Designing a nanobody against small, acid-soluble spore protein I

The starting design is a nanobody that meets its target, small, acid-soluble spore protein I from the Terrabacteria group, with all three CDR loops. Residues are numbered sequentially along each chain, not by an antibody scheme. All structures and outcomes here are computed predictions, not measurements.

Target: MDINIRNAIIENFKNSSNEELHQTINEAISSSQEKTLPGLGVFLELVWSSSSSEERIHLVSKLSTALKK

Starting design: QVQLQESGGGLVQPGGSLRLSCAASGSISSSIVMGWYRQVPGKERELVATIYGSGSTKFADSARGRFTISRGNAKNTVYLQMNNLKPEDTAVYYCWSRDLMKGDDDTWGQGTQVTVSS

Computed backbone of the complex, before any changes:
Amino acid sequence: MDINIRNAIIENFKNSSNEELHQTINEAISSSQEKTLPGLGVFLELVWSSSSSEERIHLVSKLSTALKK
Amino acid sequence: QVQLQESGGGLVQPGGSLRLSCAASGSISSSIVMGWYRQVPGKERELVATIYGSGSTKFADSARGRFTISRGNAKNTVYLQMNNLKPEDTAVYYCWSRDLMKGDDDTWGQGTQVTVSS
Repeated sequence: MDINIRNAIIENFKNSSNEELHQTINEAISSSQEKTLPGLGVFLELVWSSSSSEERIHLVSKLSTALKK
Repeated sequence: QVQLQESGGGLVQPGGSLRLSCAASGSISSSIVMGWYRQVPGKERELVATIYGSGSTKFADSARGRFTISRGNAKNTVYLQMNNLKPEDTAVYYCWSRDLMKGDDDTWGQGTQVTVSS
């Protein structure tokens, strides 16, 4: 039996406060380790899946701007 | 880096109970999941029990109903309570942790022997 990363992240963080989630994201990014990319990817997937069409347009706009810098 | 140290193993008769402890040192973040694996010589390690940062738990089929896993008040200690032990439970038990935000970032303890024998 092995741990599914999507399910494990959901189980691990389901009761987390916004402050704890903010800190988790900051720590993952500040580590500069490529190992954190799958975890950040799951977070993005969760945000995307729960977003409306309008919210997704906004997210893509922010991403597009970040990629042009 | 998390460092893990197990204790509580030993010899017990069939039907008996043991409680394993795992002390974690170093930084423990909310992204760390902890648990227990066990290994019989010549076989692969198998997951026995997992406890998530939320407090949710998961068990292998062989352990369900007989084992429980919990955290201490400070969250840096994890306990595996093993009841109704059987000879098949004889193994080296390893405390294990993974940073879920860092894929494939496992840390292992040195292991503690559990022997179930009359």

CDR1 and CDR2 gather around the target's helical stretch from Ala8 to Lys14, where binder Ser30, Gly53 and Ser54 hydrogen-bond to target Asn12. In CDR3, Met101 nestles among target Phe13, Thr24, Gly39, Leu40 and Phe43, while Gly103 and Asp105 hold target Lys35. Each variant is made from, and compared with, the best design so far, called the working design.

When S30V/S56E/L100I is introduced, the predicted complex is weaker. Ile100 in CDR3 adds contact with target Ile9 and Phe13, but Val30 lacks serine's hydrogen bond to target Thr24. Glu56 in CDR2 forms a salt bridge with target Lys14 while sitting close to target Glu11, so repulsion may offset the gain.

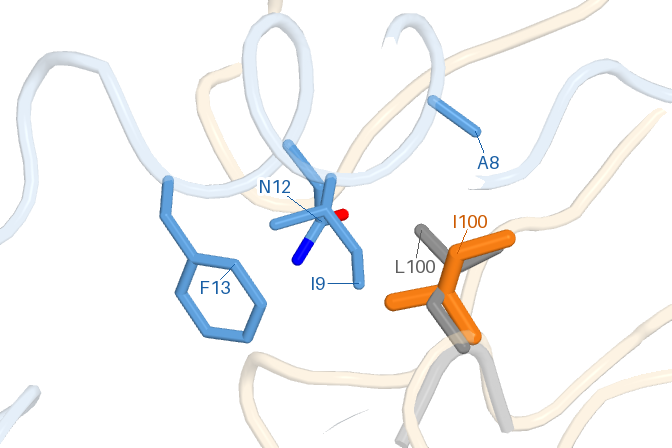
L100I beside target Ala8, Ile9, Asn12 and Phe13, with the old side chain gray, the new one orange and target residues blue. Only one of the repeated predictions is pictured each time, with dashes for its possible hydrogen bonds; the text follows the consensus of the predictions, so the two can differ.

With S30G/Y52L/S56Q, the binder is expected to bind less avidly. No reliable placement emerges, so the new contacts are unknown. The variant replaces two hydrogen-bonding serines and the CDR2 tyrosine ring that lay against target Ala8, Glu11 and Asn12.

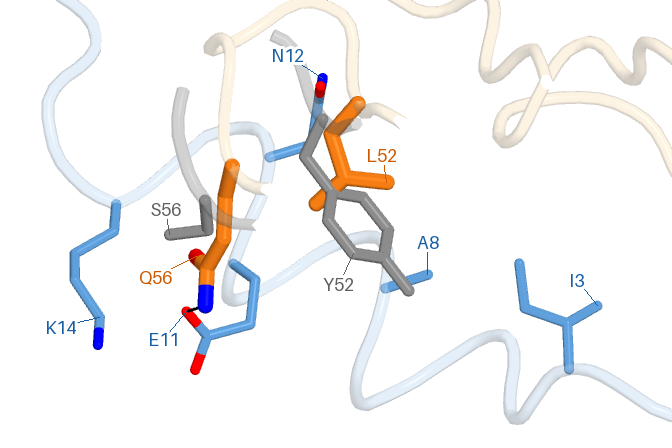
Y52L and S56Q with target Ile3, Ala8, Glu11, Asn12 and Lys14.

The S31D/I32L/S54P variant is predicted to bind far less tightly than the working design, and its position is uncertain. Proline has neither the hydroxyl nor the backbone NH of Ser54, which bonded to the target backbone at Glu11 and Asn12. Asp31 also puts charge where serine touched target Phe13.

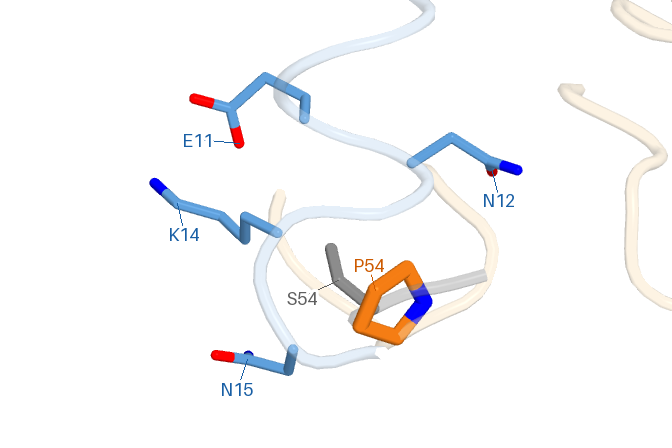
S54P with target Glu11, Asn12, Lys14 and Asn15.

With S31E/S56Q/W96F, predicted binding drops sharply, with no dependable pose. An acid again replaces the serine beside hydrophobic target Phe13, a plausible mismatch. However, Ser56 and the CDR3 tryptophan touching target Ile3 change too, so the blame cannot be divided.

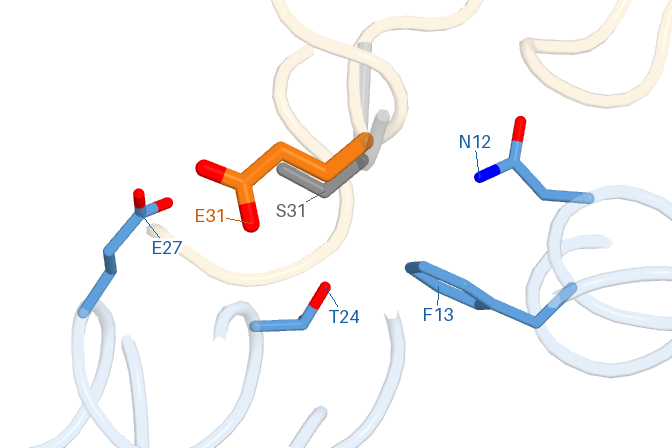
S31E with target Asn12, Phe13, Thr24 and Glu27.

Against the target, the S30P/K58E/R98F form is modelled as roughly on a par with the working design. Pro30 keeps the backbone bond to target Asn12 but loses the bond to Thr24, and Glu58 makes no lasting contact. Phe98 reaches target Met1 and Ile5, while binder Lys102 leaves target Lys35 and Thr36. Gains and losses may cancel, and the starting design stays.

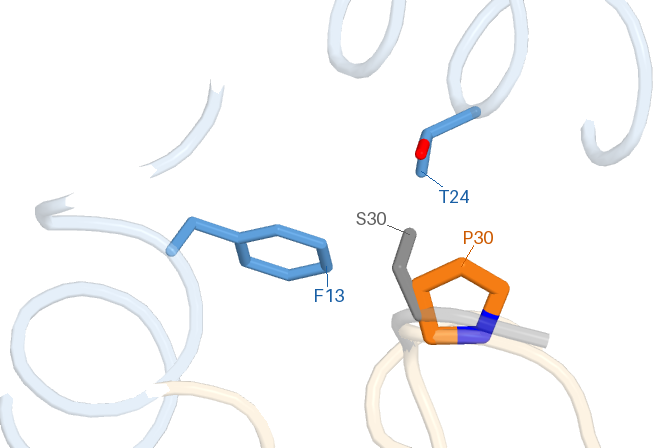
S30P with target Phe13 and Thr24.

When S29T/I32R/R98A is introduced, the predicted complex is little different. The replaced residues only graze target Glu27, Asn12 and Ile3, respectively, which probably explains the tolerance. Binder Ser30 also loses its bond to target Thr24, suggesting that this bond is dispensable. Nothing is carried forward.

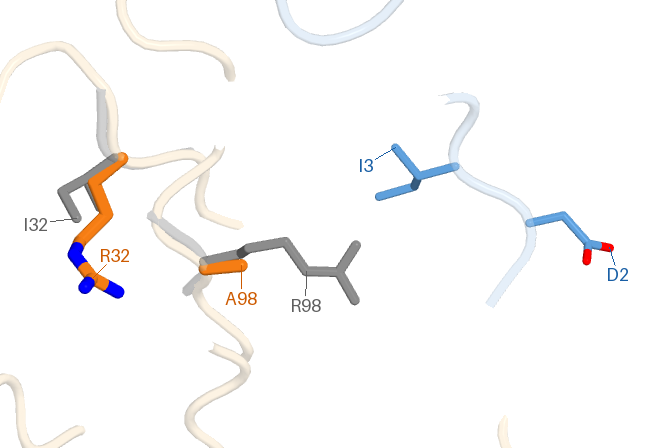
R98A and I32R with target Asp2 and Ile3.

With G53E/F59Y/L100G, the binder is expected to bind far less avidly, and it finds no convincing pose. Gly100 removes the side chain that rested on target Ala8 and Asn12, while Glu53 adds bulk and charge where the backbone bonded to Asn12. Either could be costly, whereas binder Phe59 had no steady contact to lose.

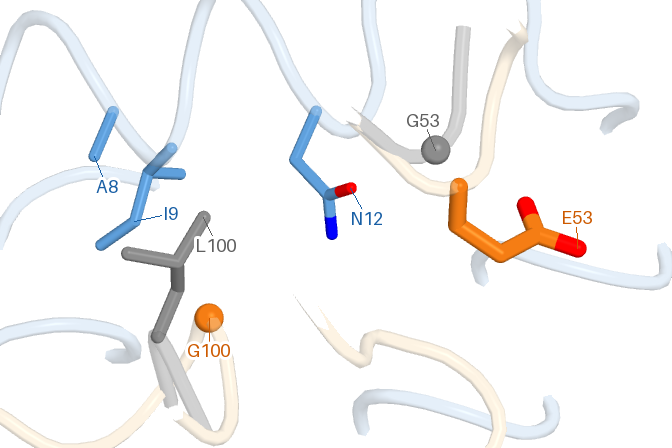
L100G and G53E with target Ala8, Ile9 and Asn12.

The S30Y/G53S/K58E variant is predicted to bind more tightly, and it becomes the working design. Tyr30 trades the bond to target Thr24 for contact with Phe13, Ser16 and Glu20, and both it and Ser53 keep their backbone bonds to target Asn12. Binder Ser54 gains a bond to target Asn15, while Glu58 only brushes the target. The added surface at position 30 is a plausible, though not isolated, cause.

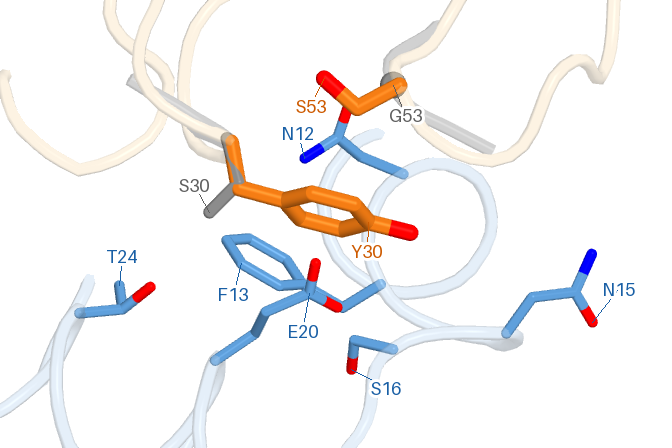
S30Y and G53S with target Asn12, Phe13, Asn15, Ser16, Glu20 and Thr24.

With Y30I/V33T, predicted binding goes up, and both CDR1 substitutions are carried forward. Ile30 keeps target Asn12 and Glu20 but gives up Ser16 and Phe13, the latter now touched by binder Ser31. Thr33 lightly meets target Asn12, and binder Ser54 loses target Asn15. These contacts do not readily explain the gain.

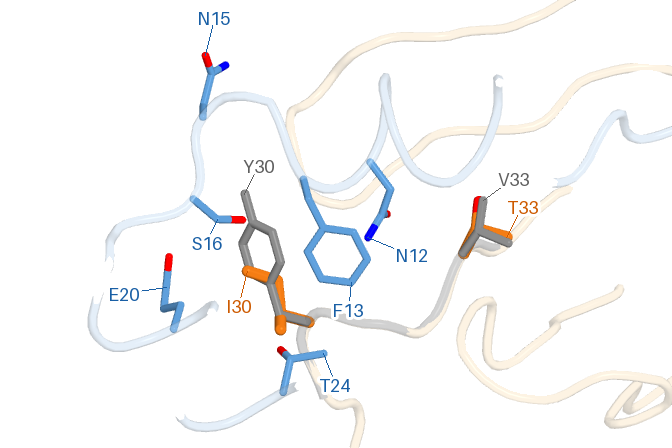
Y30I and V33T with target Asn12, Phe13, Asn15, Ser16, Glu20 and Thr24.

Against the target, the I30P/D106R form is predicted to perform worse than the working design. Pro30 retains isoleucine's contacts with target Asn12 and Glu20, and Arg106 in CDR3 just skims target Met1 and Ile3. Binder Leu100 gains target Ile9 as binder Lys102 loses target Thr36, leaving no clear reason for the decline.

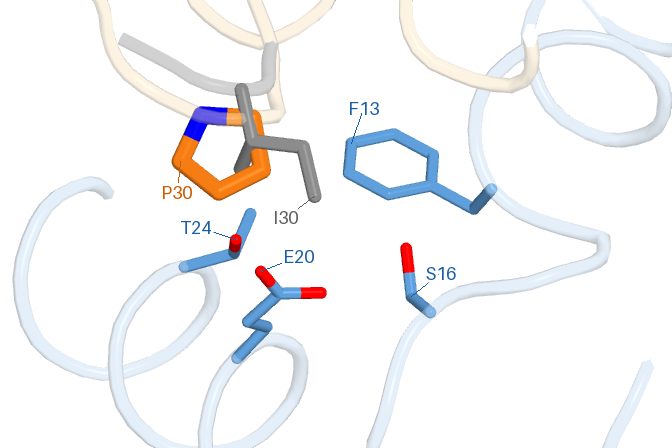
I30P with target Phe13, Ser16, Glu20 and Thr24.

When S31I/Y52R/S54R is introduced, the predicted complex is much weaker and cannot be placed reliably. Long, positive side chains replace the ring and the small serine that fitted along target Glu11 and Asn12. Crowding, or repulsion from target Lys14, may contribute, as may the larger Ile31 where serine met target Phe13.

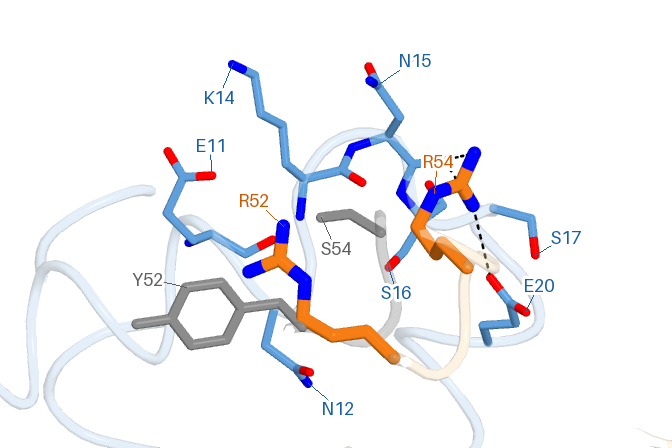
S54R and Y52R with target Glu11, Asn12, Lys14, Asn15, Ser16, Ser17 and Glu20.

With T33I/Y52L/S56T, the binder is expected to bind much less avidly. Leu52 still touches target Glu11 and Asn12 but no longer reaches Ala8. Thr56 bonds to target Glu11 but not Lys14, and Ile33 makes only glancing contact. Together, these changes suggest a looser CDR2 fit along the helix.

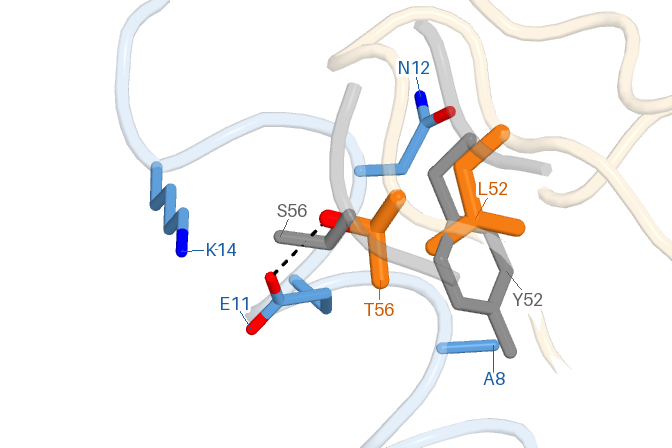
Y52L and S56T with target Ala8, Glu11, Asn12 and Lys14.

The L100A/M101S variant is predicted to bind far less tightly than the working design, with no trustworthy pose. Both CDR3 side chains shrink, and serine is too short and polar to mimic methionine among target Phe13, Leu40 and Phe43. Lost hydrophobic burial is the likely cause.

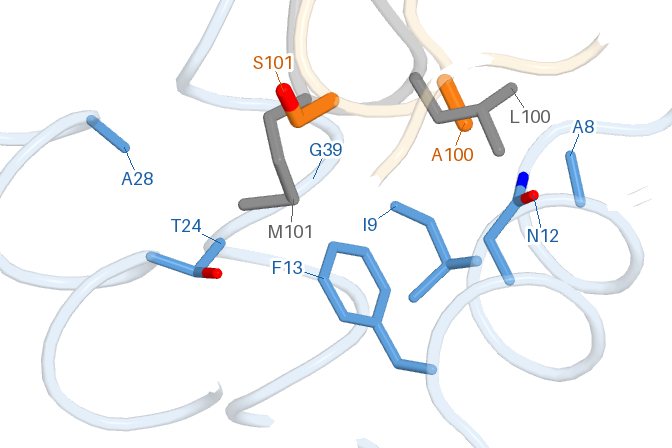
M101S and L100A with target Ala8, Ile9, Asn12, Phe13, Thr24, Ala28 and Gly39.

With Y52F/E58Y/M101N, predicted binding falls steeply, and the placement is again unresolved. Asparagine's polar amide seems ill suited to the greasy site Met101 filled. Binder Tyr52 also loses its hydroxyl, and Glu58, which grazed target Asn7, is replaced, so position 101 is only the leading suspect.

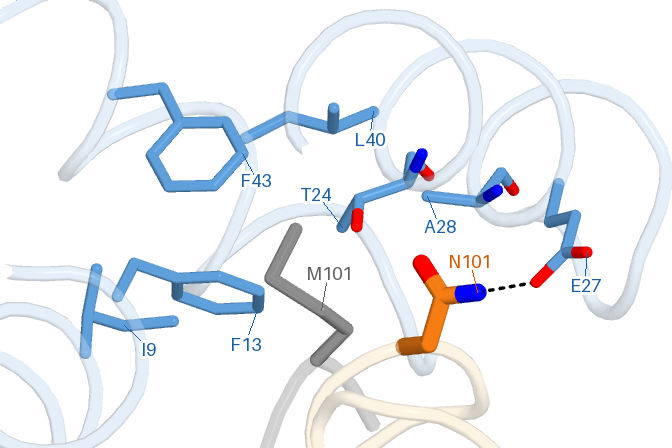
M101N with target Ile9, Phe13, Thr24, Glu27, Ala28, Leu40 and Phe43.

Against the target, the I30K/T33A/R98A form is modelled as worse than the working design. Lys30 keeps the backbone bond to target Asn12 and swaps close packing against Glu20 for a salt bridge, while the two alanines make little or no contact. A charge pair must repay the cost of shedding water, and this one may not.

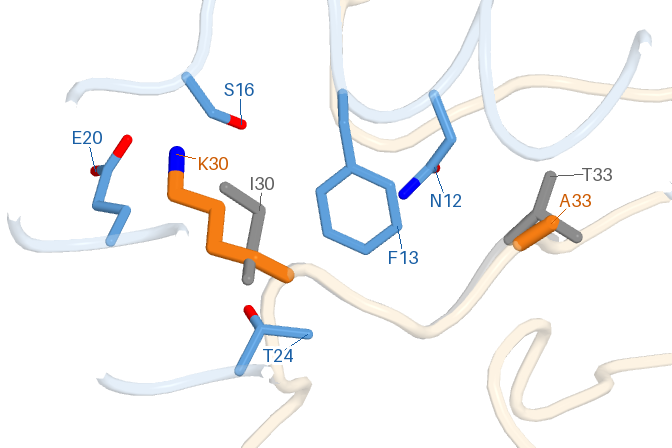
I30K and T33A with target Asn12, Phe13, Ser16, Glu20 and Thr24.

When S56D/D106R is introduced, the predicted complex is far weaker. Like Glu56 earlier, Asp56 pairs with target Lys14 but brings negative charge close to target Glu11, whereas serine's neutral hydroxyl bonded to both. Arg106 makes no stable contact, and binder Trp96 and Lys102 lose target Ile3 and Thr36, so repulsion may be only part of the explanation.

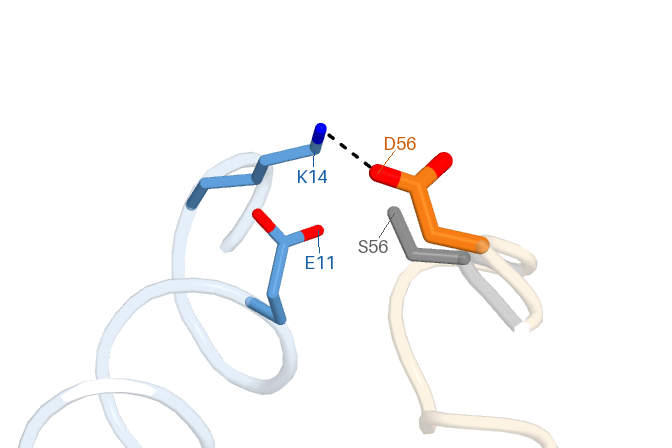
S56D with target Glu11 and Lys14.

With I32M/R98W/G103Y, the binder is expected to bind more avidly, and this becomes the working design. Trp98 lies against target Ile3 and Ile5, where arginine only grazed Ile3. Tyr103 keeps glycine's backbone bond to target Lys35 and adds contact with Ile5 and Pro38, while Met32 stays marginal. Covering this hydrophobic patch with aromatic rings probably helps, though neither is tested alone.

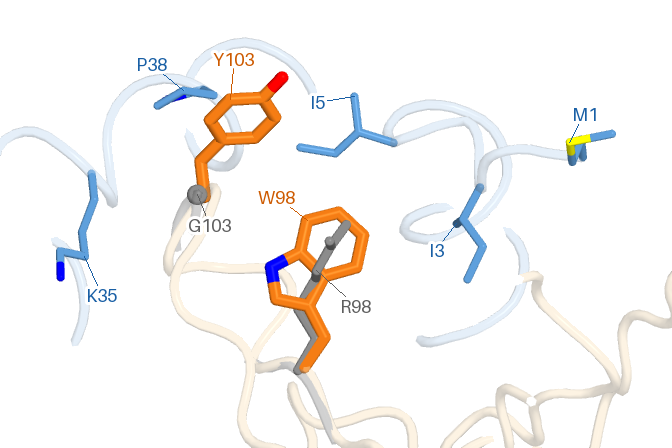
G103Y and R98W with target Met1, Ile3, Ile5, Lys35 and Pro38.

This design, carrying S30I/I32M/V33T/G53S/K58E/R98W/G103Y, is the best overall. It is predicted to bind far better than the start, with moderate confidence in the modelled interface.

Final design: QVQLQESGGGLVQPGGSLRLSCAASGSISISMTMGWYRQVPGKERELVATIYSSGSTEFADSARGRFTISRGNAKNTVYLQMNNLKPEDTAVYYCWSWDLMKYDDDTWGQGTQVTVSS

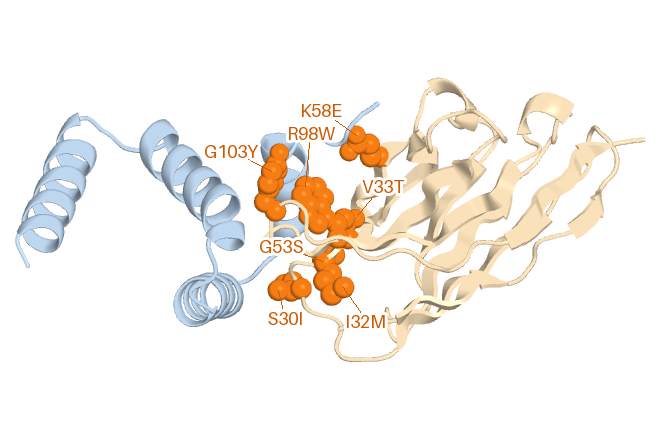
The final complex, with the target pale blue, the binder pale orange and side chains that differ from the start as orange spheres.

The predictions favor a binder that covers this target's hydrophobic surfaces with CDR3: Met101 among target Phe13, Leu40 and Phe43, Leu100 against target Ala8 and Ile9, and aromatics at 96, 98 and 103 over target Ile3, Ile5 and Pro38. Target Lys35 is held by the backbone at 103 and a salt bridge from Asp105. Along the target helix, they favor Tyr52, small neutral serines at 31, 54 and 56, and backbone bonds to target Asn12 from positions 30 and 53, with isoleucine at 30 beside target Glu20.

They disfavor acids at binder positions 31 and 56, replacing Tyr52 or Ser54, and small or polar residues at 100 and 101. Because every variant combines substitutions, these preferences are inferences from patterns rather than isolated effects.